# Reading a nanobody interface: mutations against YtxJ

The starting design is a 117-residue nanobody (VHH) with no reliably predicted position on its target, the bacillithiol system protein YtxJ from Fodinibius.

Target sequence: MGLFDSIKGAFSGPEPADCWHVLEKPEEVSDVAEASRTSPQLIYKHSYRCATCLFARQRIEDIADDIRKKATLHFVDVLARRPVSDRITEMLAVRHESPQLLLLYRGKVVWHASHGAIKADAVLSELKKLDVPVDT

Starting nanobody: QVQLQESGGGLVQPGGSLRLSCAASGSTISGYDMGWYRQAPGKQRELVAAIDTDGNAAYADSVKGRFTISRDNAKNTVYLQMNSLKPEDTAVYYCTAVSLRRRTFYWGQGTQVTVSS

Computed backbone of the complex, before any changes:
């Protein structure tokens, strides 16, 4: 039995790693906020110490193709990149939790969810609200 | 890196029990979140149970109260105790490891579980 057989298994569906823009440095948080002025941005905070994070990540990845039609997905490893996680809390003024998902548009957080509230239908519903200009 | 080998699958009657094992080699599992996925023919894979490096577990709603994930870091092994099995639990079950700095899952080859009335 070889490692190569495991790599070729039925789990080679959509490329989950390709859906994420991984944030490595705290200054990148400012770049994401700036990009949100014209395009919705989602920041996902993940902790490898928390089994519920695996379930939240899976739920986001299951709808990543639909998300990416409207928004850019960003990933933060809150344990390995604590300065990035701290910068998000400081700049965006949302209490830190993990798992946590923040939706940014026009330079501000317009929605966020943590733990079990990170659900596919909630994410897609919030993105749909941004398709219609406020003054129509 | 880490290699995973599942065992313990088989044919069981509804209401029965099975215990799956996932033996790891190449690395210790102490630094990995571990999980069990399953895939039935013609269906998407689904995460069934997960256990983090501190031993905290989480479960899909469809298996809560029936399945228990555990880890034995000394034996470098993860277990899935499956009780009160139902025909809809029929699937290939895969063990997975996710590193603390992870962008890639490591997968076993899978073990077949068949629950047949």
């Amino acid at each position: 039995m070889g490692l190569f057989d495991s790599i070729k298994g039925a789990f080679s569906g959509p490329e989950p790693a390709d859906c994420w823009h991984v944030l490595e440095k705290p200054e990148e948080v400012s770049d994401v906020a700036e990009a949100s002025r014209t395009s919705p941005q989602l920041i996902y905070k993940h902790s490898y110490r928390c089994a519920t994070c695996l379930f939240a990540r899976q739920r986001i990845e299951d709808i990543a193709d639909d998300i990416r039609k409207k928004a850019t997905l960003h990933f933060v490893d809150v344990l390995a990149r604590r300065p990035v996680s701290d910068r998000i809390t400081e700049m965006l003024a949302v209490r830190h939790e993990s798992p946590q998902l923040l939706l940014l548009y026009r330079g501000k957080v317009v929605w966020h969810a943590s733990h079990g509230a990170i659900k596919a239908d909630a994410v897609l519903s919030e993105l749909k609200k941004l398709d219609v200009p406020v003054d129509t | 890196q880490v290699q995973l080998q599942e065992s313990g699958g088989g044919l069981v009657q509804p209401g029965g029990s099975l215990r799956l094992s996932c033996a790891a080699s190449g690395s210790t599992i102490s630094g990995y979140d571990m999980g069990w996925y399953r895939q039935a023919p013609g269906k998407q894979r689904e995460l069934v149970a997960a256990i983090d490096t501190d031993g905290n577990a989480a479960y899909a709603d469809s298996v809560k109260g029936r399945f228990t994930i555990s880890r034995d870091n000394a034996k470098n092994t993860v277990y899935l105790q499956m009780n009160s099995l139902k025909p809809e639990d029929t699937a290939v079950y895969y063990c997975t490891a996710v590193s603390l700095r992870r962008r890639t899952f490591y997968w076993g080859q899978g073990t077949q579980v068949t629950v047949s009335s």

All structures and outcomes here are computational predictions, judged at the interface rather than measured. Residues are numbered sequentially along each chain, not by an antibody scheme. Each round mutates the nanobody and compares it with the reference, the best design so far.

## Round 1: Asp52Leu/Ala57Gly/Leu100Ser

Asp52Leu/Ala57Gly in CDR2, combined with Leu100Ser in CDR3, scores below the starting design. Neither version has a dependable pose, so contacts cannot explain the difference. The start remains the reference.

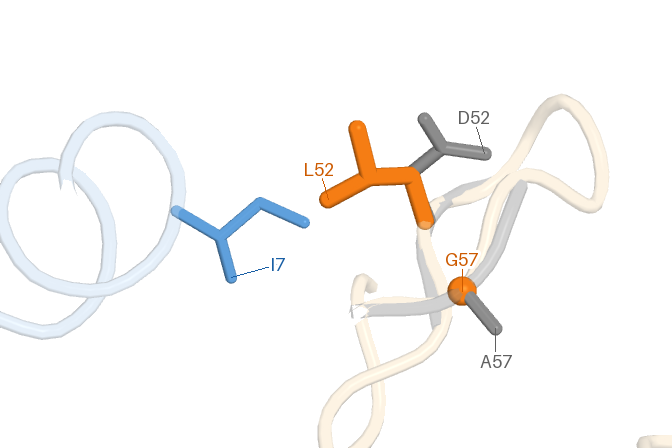
The Asp52Leu/Ala57Gly sites and target Ile7, with the old binder laid onto the new pose; in close-ups, old side chains are gray, new ones orange and target residues blue. These views use one predicted model apiece and draw its polar contacts as dashes; a bond that most other predictions lack is treated as absent in the text.

## Round 2: Asp52Tyr

Asp52Tyr gives a predicted loss. An aromatic ring replaces a small acid in CDR2, but the nanobody's placement stays uncertain, leaving no structural explanation. The mutation is dropped.

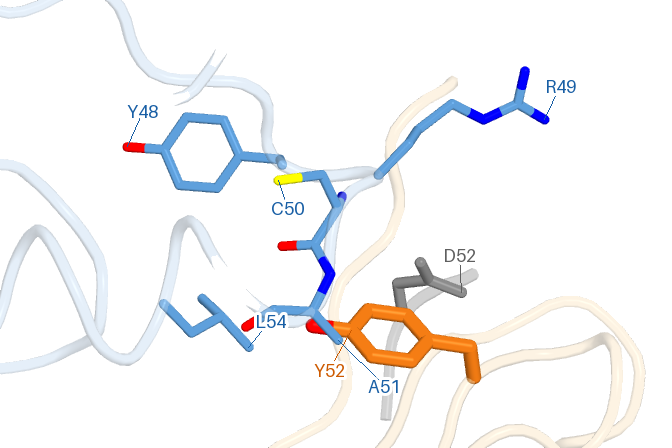
Asp52Tyr with target residues Tyr48 through Ala51 and Leu54.

## Round 3: Asp33Ile/Leu100Ser/Phe105Tyr

Asp33Ile/Leu100Ser/Phe105Tyr outperforms the start in silico and becomes the reference. A defined pose emerges. Ile33 in CDR1 lies against the target's Tyr48, Arg49, Cys50 and Ala51. In CDR3, Ser100 meets target Tyr48, while Tyr105 rests on target Pro14 and forms a backbone hydrogen bond with target Ser12.

Trading a charge for a hydrophobic group at 33 plausibly suits this patch, since burying a carboxylate is costly. The three mutations arrive together, however, so none can take the credit alone.

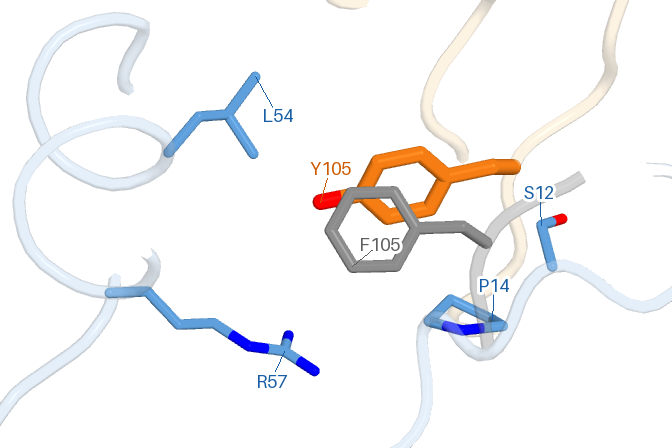
Phe105Tyr with target Ser12, Pro14, Leu54 and Arg57.

## Round 4: Asp52Leu/Asn56Thr/Arg103Gly

Asp52Leu/Asn56Thr/Arg103Gly scores far below the reference and is discarded. The pose is no longer well defined. In the reference, CDR2 residues Asp52 and Asn56 only graze the target around Ala51. Arg103 in CDR3 does more, leaning on target Pro14 and Tyr48 and forming a salt bridge with target Asp77, albeit near the like-charged Arg81. Glycine can offer none of this, although the CDR2 changes may also contribute.

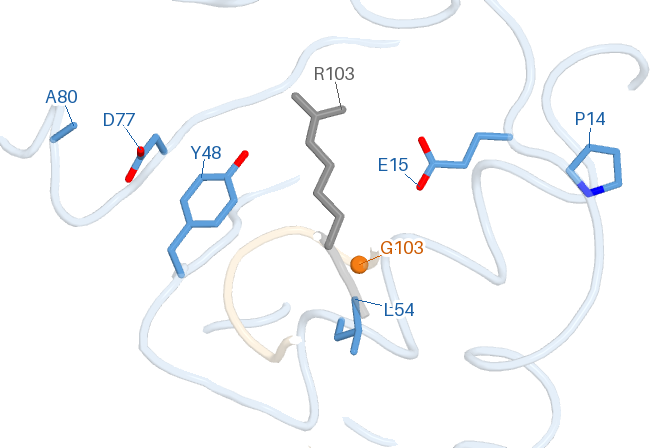
Arg103Gly with target residues including Pro14, Tyr48 and Asp77.

## Round 5: Ala50Arg/Ala58Met/Thr104Ser

Ala50Arg/Ala58Met/Thr104Ser brings a large predicted loss, and the reference stands. Both CDR2 alanines had sat against a target helix, Ala50 on Ala51 and Ala58 on Ala51, Thr52 and Phe55. Thr104 in CDR3 had merely brushed target Pro14. The variant has no reliable pose, perhaps because long side chains cannot fit where methyl groups did.

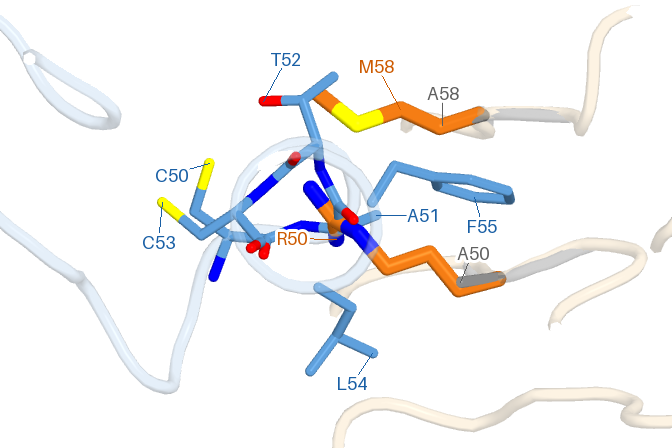
Ala50Arg/Ala58Met laid onto the earlier pose, with target Cys50 through Phe55.

## Round 6: Arg103Leu/Thr104Ser

With Arg103Leu/Thr104Ser in CDR3, predicted binding is stronger, and the pair is carried forward. The pose shifts. Position 103 gives up its salt bridge and its contacts with target Pro14 and Tyr48. Leucine instead nestles among target Ala17, Trp20, Val22 and Phe75, with a backbone hydrogen bond to target Arg57. Ser104 makes no consistent contact.

Elsewhere, binder Ala50 reaches target Leu54, and binder Asp52 packs against target Ala51 and hydrogen bonds to its backbone. The salt bridge is evidently dispensable, and the new nonpolar contacts may compensate for it.

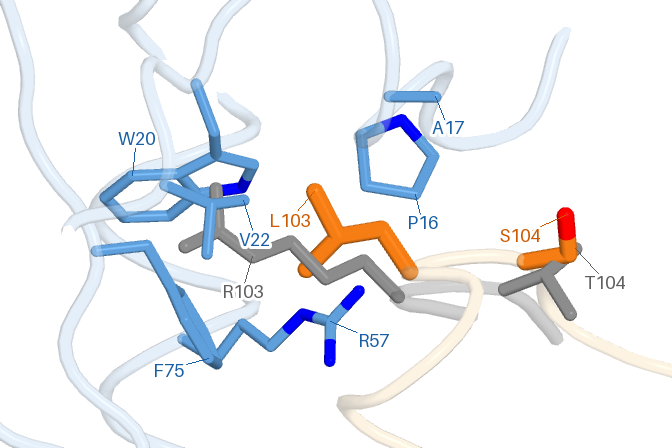
Arg103Leu/Thr104Ser with target residues including Trp20, Val22, Arg57 and Phe75, the old binder laid onto the new pose.

## Round 7: Ala50Ile/Ser100Thr/Tyr105Lys

Ala50Ile/Ser100Thr/Tyr105Lys underperforms badly in silico and is set aside. Three contact points change at once, and the placement becomes uncertain. Binder Ala50 had touched target Leu54 and Phe55. Ser100 had fitted against target Tyr48, Phe75 and Asp77, hydrogen bonding to the last. Tyr105 had covered target Pro16, Leu54, Arg57 and Glu61, hydrogen bonding to both charged residues. Added branching at 50 or 100, or the missing ring at 105, could each be responsible.

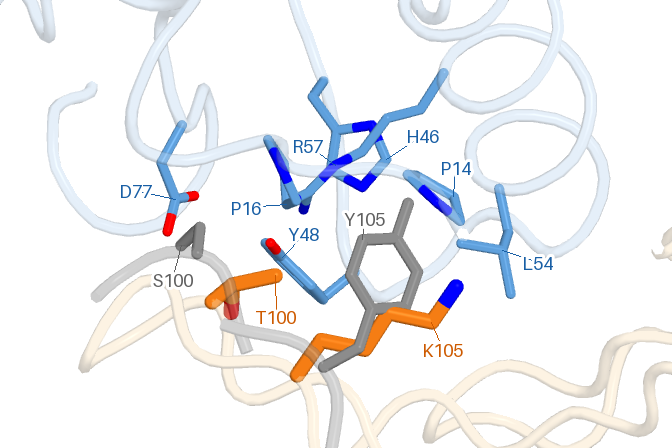
Ser100Thr/Tyr105Lys laid onto the earlier pose, with target residues including Tyr48, Arg57 and Asp77.

## Round 8: Met34Val/Asp52Glu/Ser99Asn

Met34Val/Asp52Glu/Ser99Asn is predicted to bind more tightly and becomes the reference. Glu52 retains aspartate's hydrogen bond to the target's Ala51 backbone and its packing on Cys50 and Ala51, but leaves Arg49. Position 34 in CDR1 has no regular target contact before or after, and position 99 in CDR3 loses a backbone hydrogen bond to target Tyr48.

As the pose moves, binder Ile33, Ala50 and Tyr105 pick up target Cys50, Ala51 and Pro14, respectively. Binder Ala50 leaves target Leu54, binder Ala58 leaves target Thr52, and binder Asp54 loses its salt bridge to target Arg49. This mixed exchange does not clearly explain the gain.

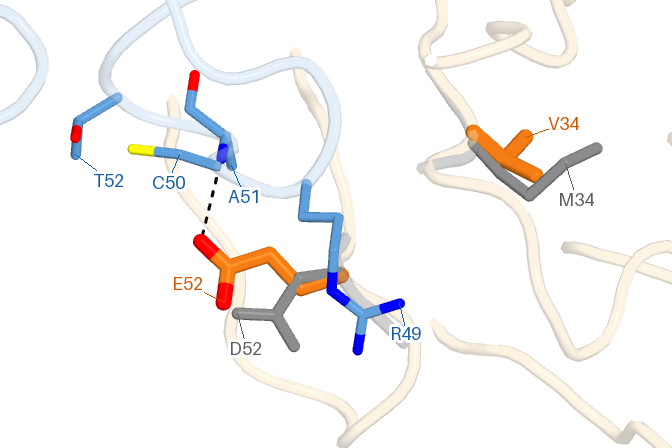
Met34Val/Asp52Glu with target Arg49 through Thr52, the old binder laid onto the new pose.

## Round 9: Glu52Leu/Leu103Phe

Predicted binding is much weaker with Glu52Leu/Leu103Phe, so neither is kept. No trustworthy pose remains. A leucine side chain cannot reproduce Glu52's hydrogen bond to the target's Ala51 backbone. Phenylalanine may also be too bulky where Leu103 now rests on target Tyr48. The two effects cannot be separated.

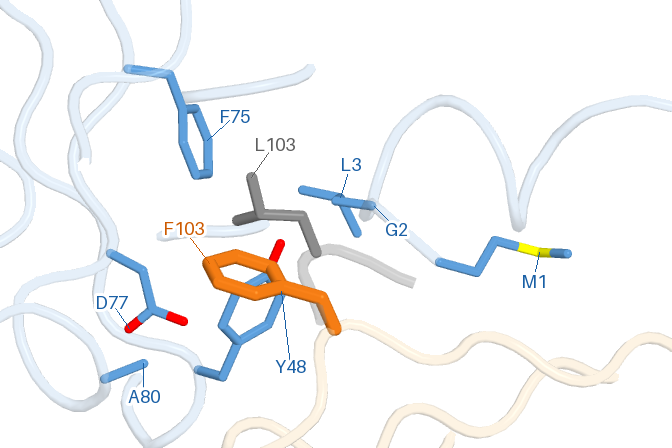
Leu103Phe with target residues including Tyr48, Phe75 and Asp77.

## Round 10: Ile33Tyr/Ser104Val

Ile33Tyr/Ser104Val falls far below the reference in silico and is dropped. Again the model cannot settle on a placement. Ile33 had lain against target Arg49 and Cys50, whereas Ser104 had no lasting partner. Crowding by the tyrosine is a reasonable suspect, though valine could also alter the shape of CDR3.

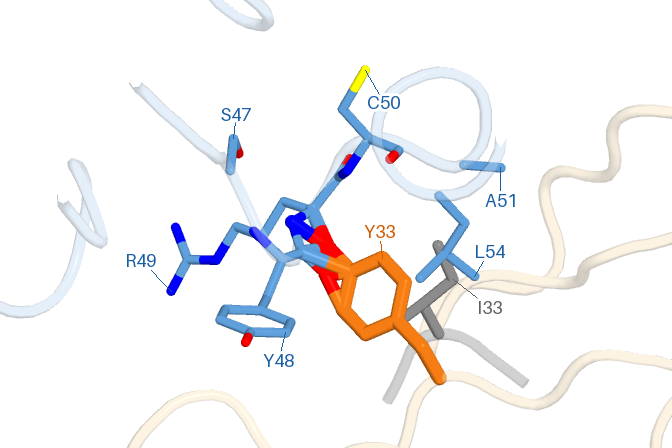
Ile33Tyr with target Ser47 through Ala51 and Leu54.

## Round 11: Asn99Trp

Asn99Trp scores about level with the reference, which stays in place. Asparagine had no steady partner, while tryptophan reaches Phe4 and Asp5 near the target's N terminus. The pose shifts, though, taking binder Ser100 off target Tyr48 and binder Tyr105 off target Pro14. The new contacts seem only to offset those lost.

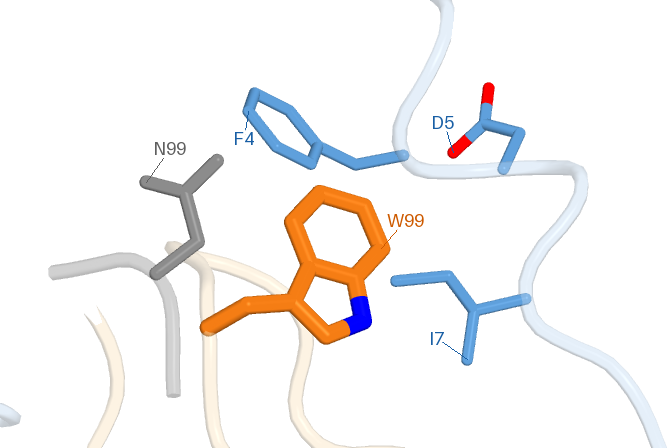
Asn99Trp with target Phe4, Asp5 and Ile7.

## Round 12: Ser100Trp/Tyr105Glu

Ser100Trp/Tyr105Glu produces a large predicted loss and is not retained. In a shifted pose, Trp100 keeps serine's contact with target Tyr48 and adds Leu79. Glu105 only skims target Ser12 and Gly13, where tyrosine had rested on Pro14. Aromatic rings pack well against proline, so losing that pairing may matter, as may the bulk at 100.

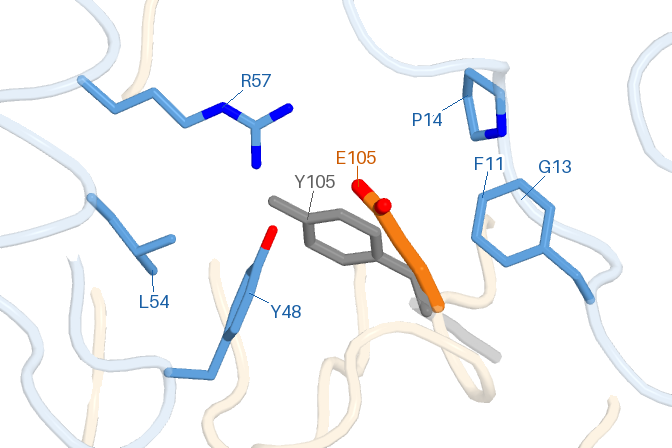
Tyr105Glu with target residues including Phe11, Gly13 and Pro14.

## Round 13: Ser100Leu/Leu103Gly/Ser104Thr

Ser100Leu/Leu103Gly/Ser104Thr is predicted to bind far more weakly, leaving the reference unchanged. Positions 100 and 103 both lose target Tyr48, and 104 still has no stable contact. The nanobody moves, and its Tyr105 comes off target Pro14. CDR3 thus releases two target residues that probably anchor it.

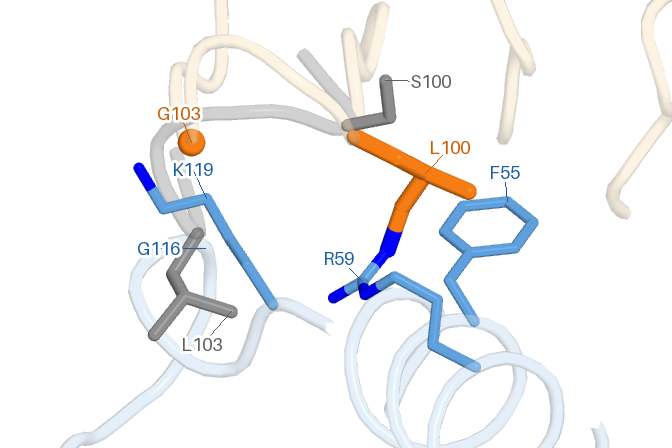
Ser100Leu/Leu103Gly with target Phe55, Arg59, Gly116 and Lys119, the old binder laid onto the new pose.

## Round 14: Ile33Gln/Tyr59Thr/Ser104Lys

Ile33Gln/Tyr59Thr/Ser104Lys underperforms in silico and is discarded. With the pose displaced, Gln33 meets target Tyr48 and Leu54 in place of Arg49 and Cys50. Position 59 in CDR2 still only grazes target Phe55. Lys104 gains contact with target Glu15 and binder Ala50 with target Leu54, but binder Tyr105 loses target Pro14. That loss, or the more polar side chain at 33, may outweigh the additions.

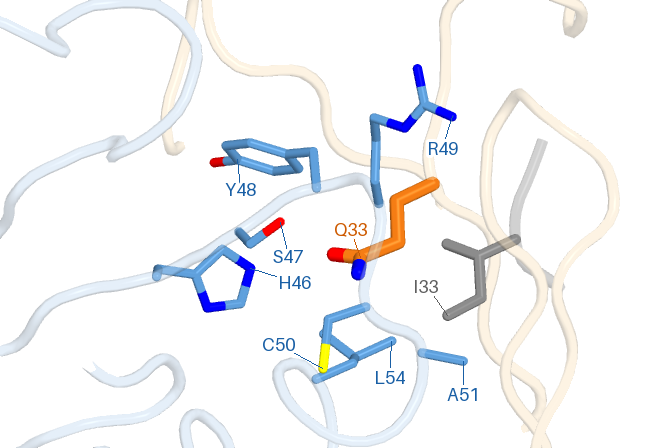
Ile33Gln with target His46 through Ala51 and Leu54.

## Round 15: Arg101Lys

Arg101Lys yields a predicted gain and is adopted. This CDR3 swap preserves the positive charge. Arginine had no persistent contact, and lysine only brushes target Arg49, which hardly explains the result. The benefit may be indirect: the binder's framework Tyr37 now meets target Ser12, and its Ala58 regains target Thr52.

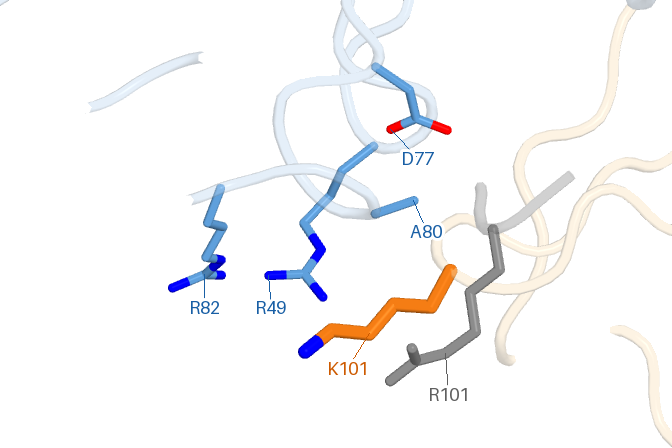
Arg101Lys with target Arg49, Asp77, Ala80 and Arg82.

## Round 16: Ala50Phe

Ala50Phe scores far below the reference and is not kept. Alanine had fitted against target Ala51, whereas the ring lies on Leu54 in a shifted pose. Binder Tyr37 and Trp107 gain target Phe11, and binder Leu47 gains target Gln58, but Tyr37 loses target Ser12, Gly13 and Pro14.

This single mutation isolates position 50. Together with the arginine and isoleucine variants, it suggests that the reference pose has room for only a small side chain here.

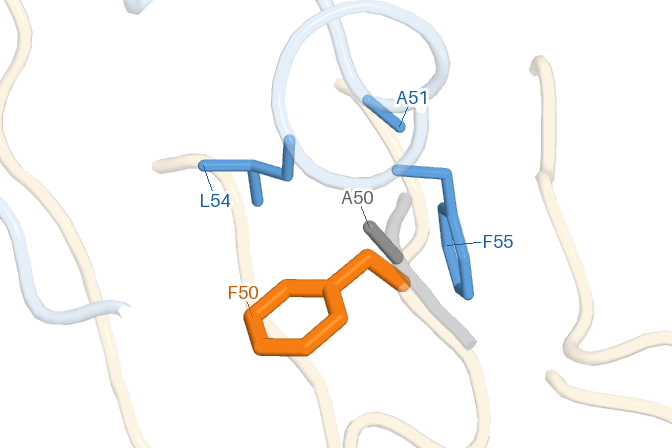
Ala50Phe with target Ala51, Leu54 and Phe55.

## The resulting design

The best design is the Round 15 reference, which also carries the mutations of Rounds 3, 6 and 8. It scores far above the start, and its interface is confidently predicted.

Final nanobody: QVQLQESGGGLVQPGGSLRLSCAASGSTISGYIVGWYRQAPGKQRELVAAIETDGNAAYADSVKGRFTISRDNAKNTVYLQMNSLKPEDTAVYYCTAVNSKRLSYYWGQGTQVTVSS

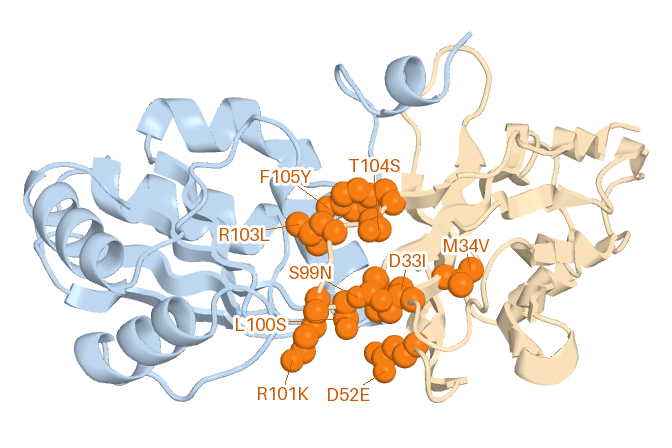
The whole final complex, with the target pale blue, the binder pale orange and side chains that differ from the start as orange spheres.

## What YtxJ wants from a binder

The predictions favor covering three neighboring patches. At the target's Cys50 and the helix from Ala51 to Gln58, they favor compact hydrophobic Ile33, small alanines at 50 and 58, and an acid at 52 that hydrogen bonds to the Ala51 backbone. Framework Leu47 adds packing on target Leu54 and Phe55 and a backbone hydrogen bond to Gln58.

At target Tyr48, they favor small Ser100 and aliphatic Leu103, supported by Val98. Along the target loop from Ala10 to Glu15, they favor aromatic Tyr105 on Pro14, joined there by binder Tyr37, Thr96, Val98 and Trp107. Framework Gln44 and Arg45 cover target Ala10 and Phe11. At the edge of the interface, lysine is preferred to arginine at 101.

The clearest thing to avoid is bulk at 50. Leucine or tyrosine at 52, larger residues at 33, 58 or 100, glycine or phenylalanine at 103, and charge at 105 also accompany predicted losses, though mostly in combinations that leave individual effects uncertain. Above all, the predictions favor preserving the hold on target Pro14 and Tyr48 over adding contacts that pull the nanobody off them.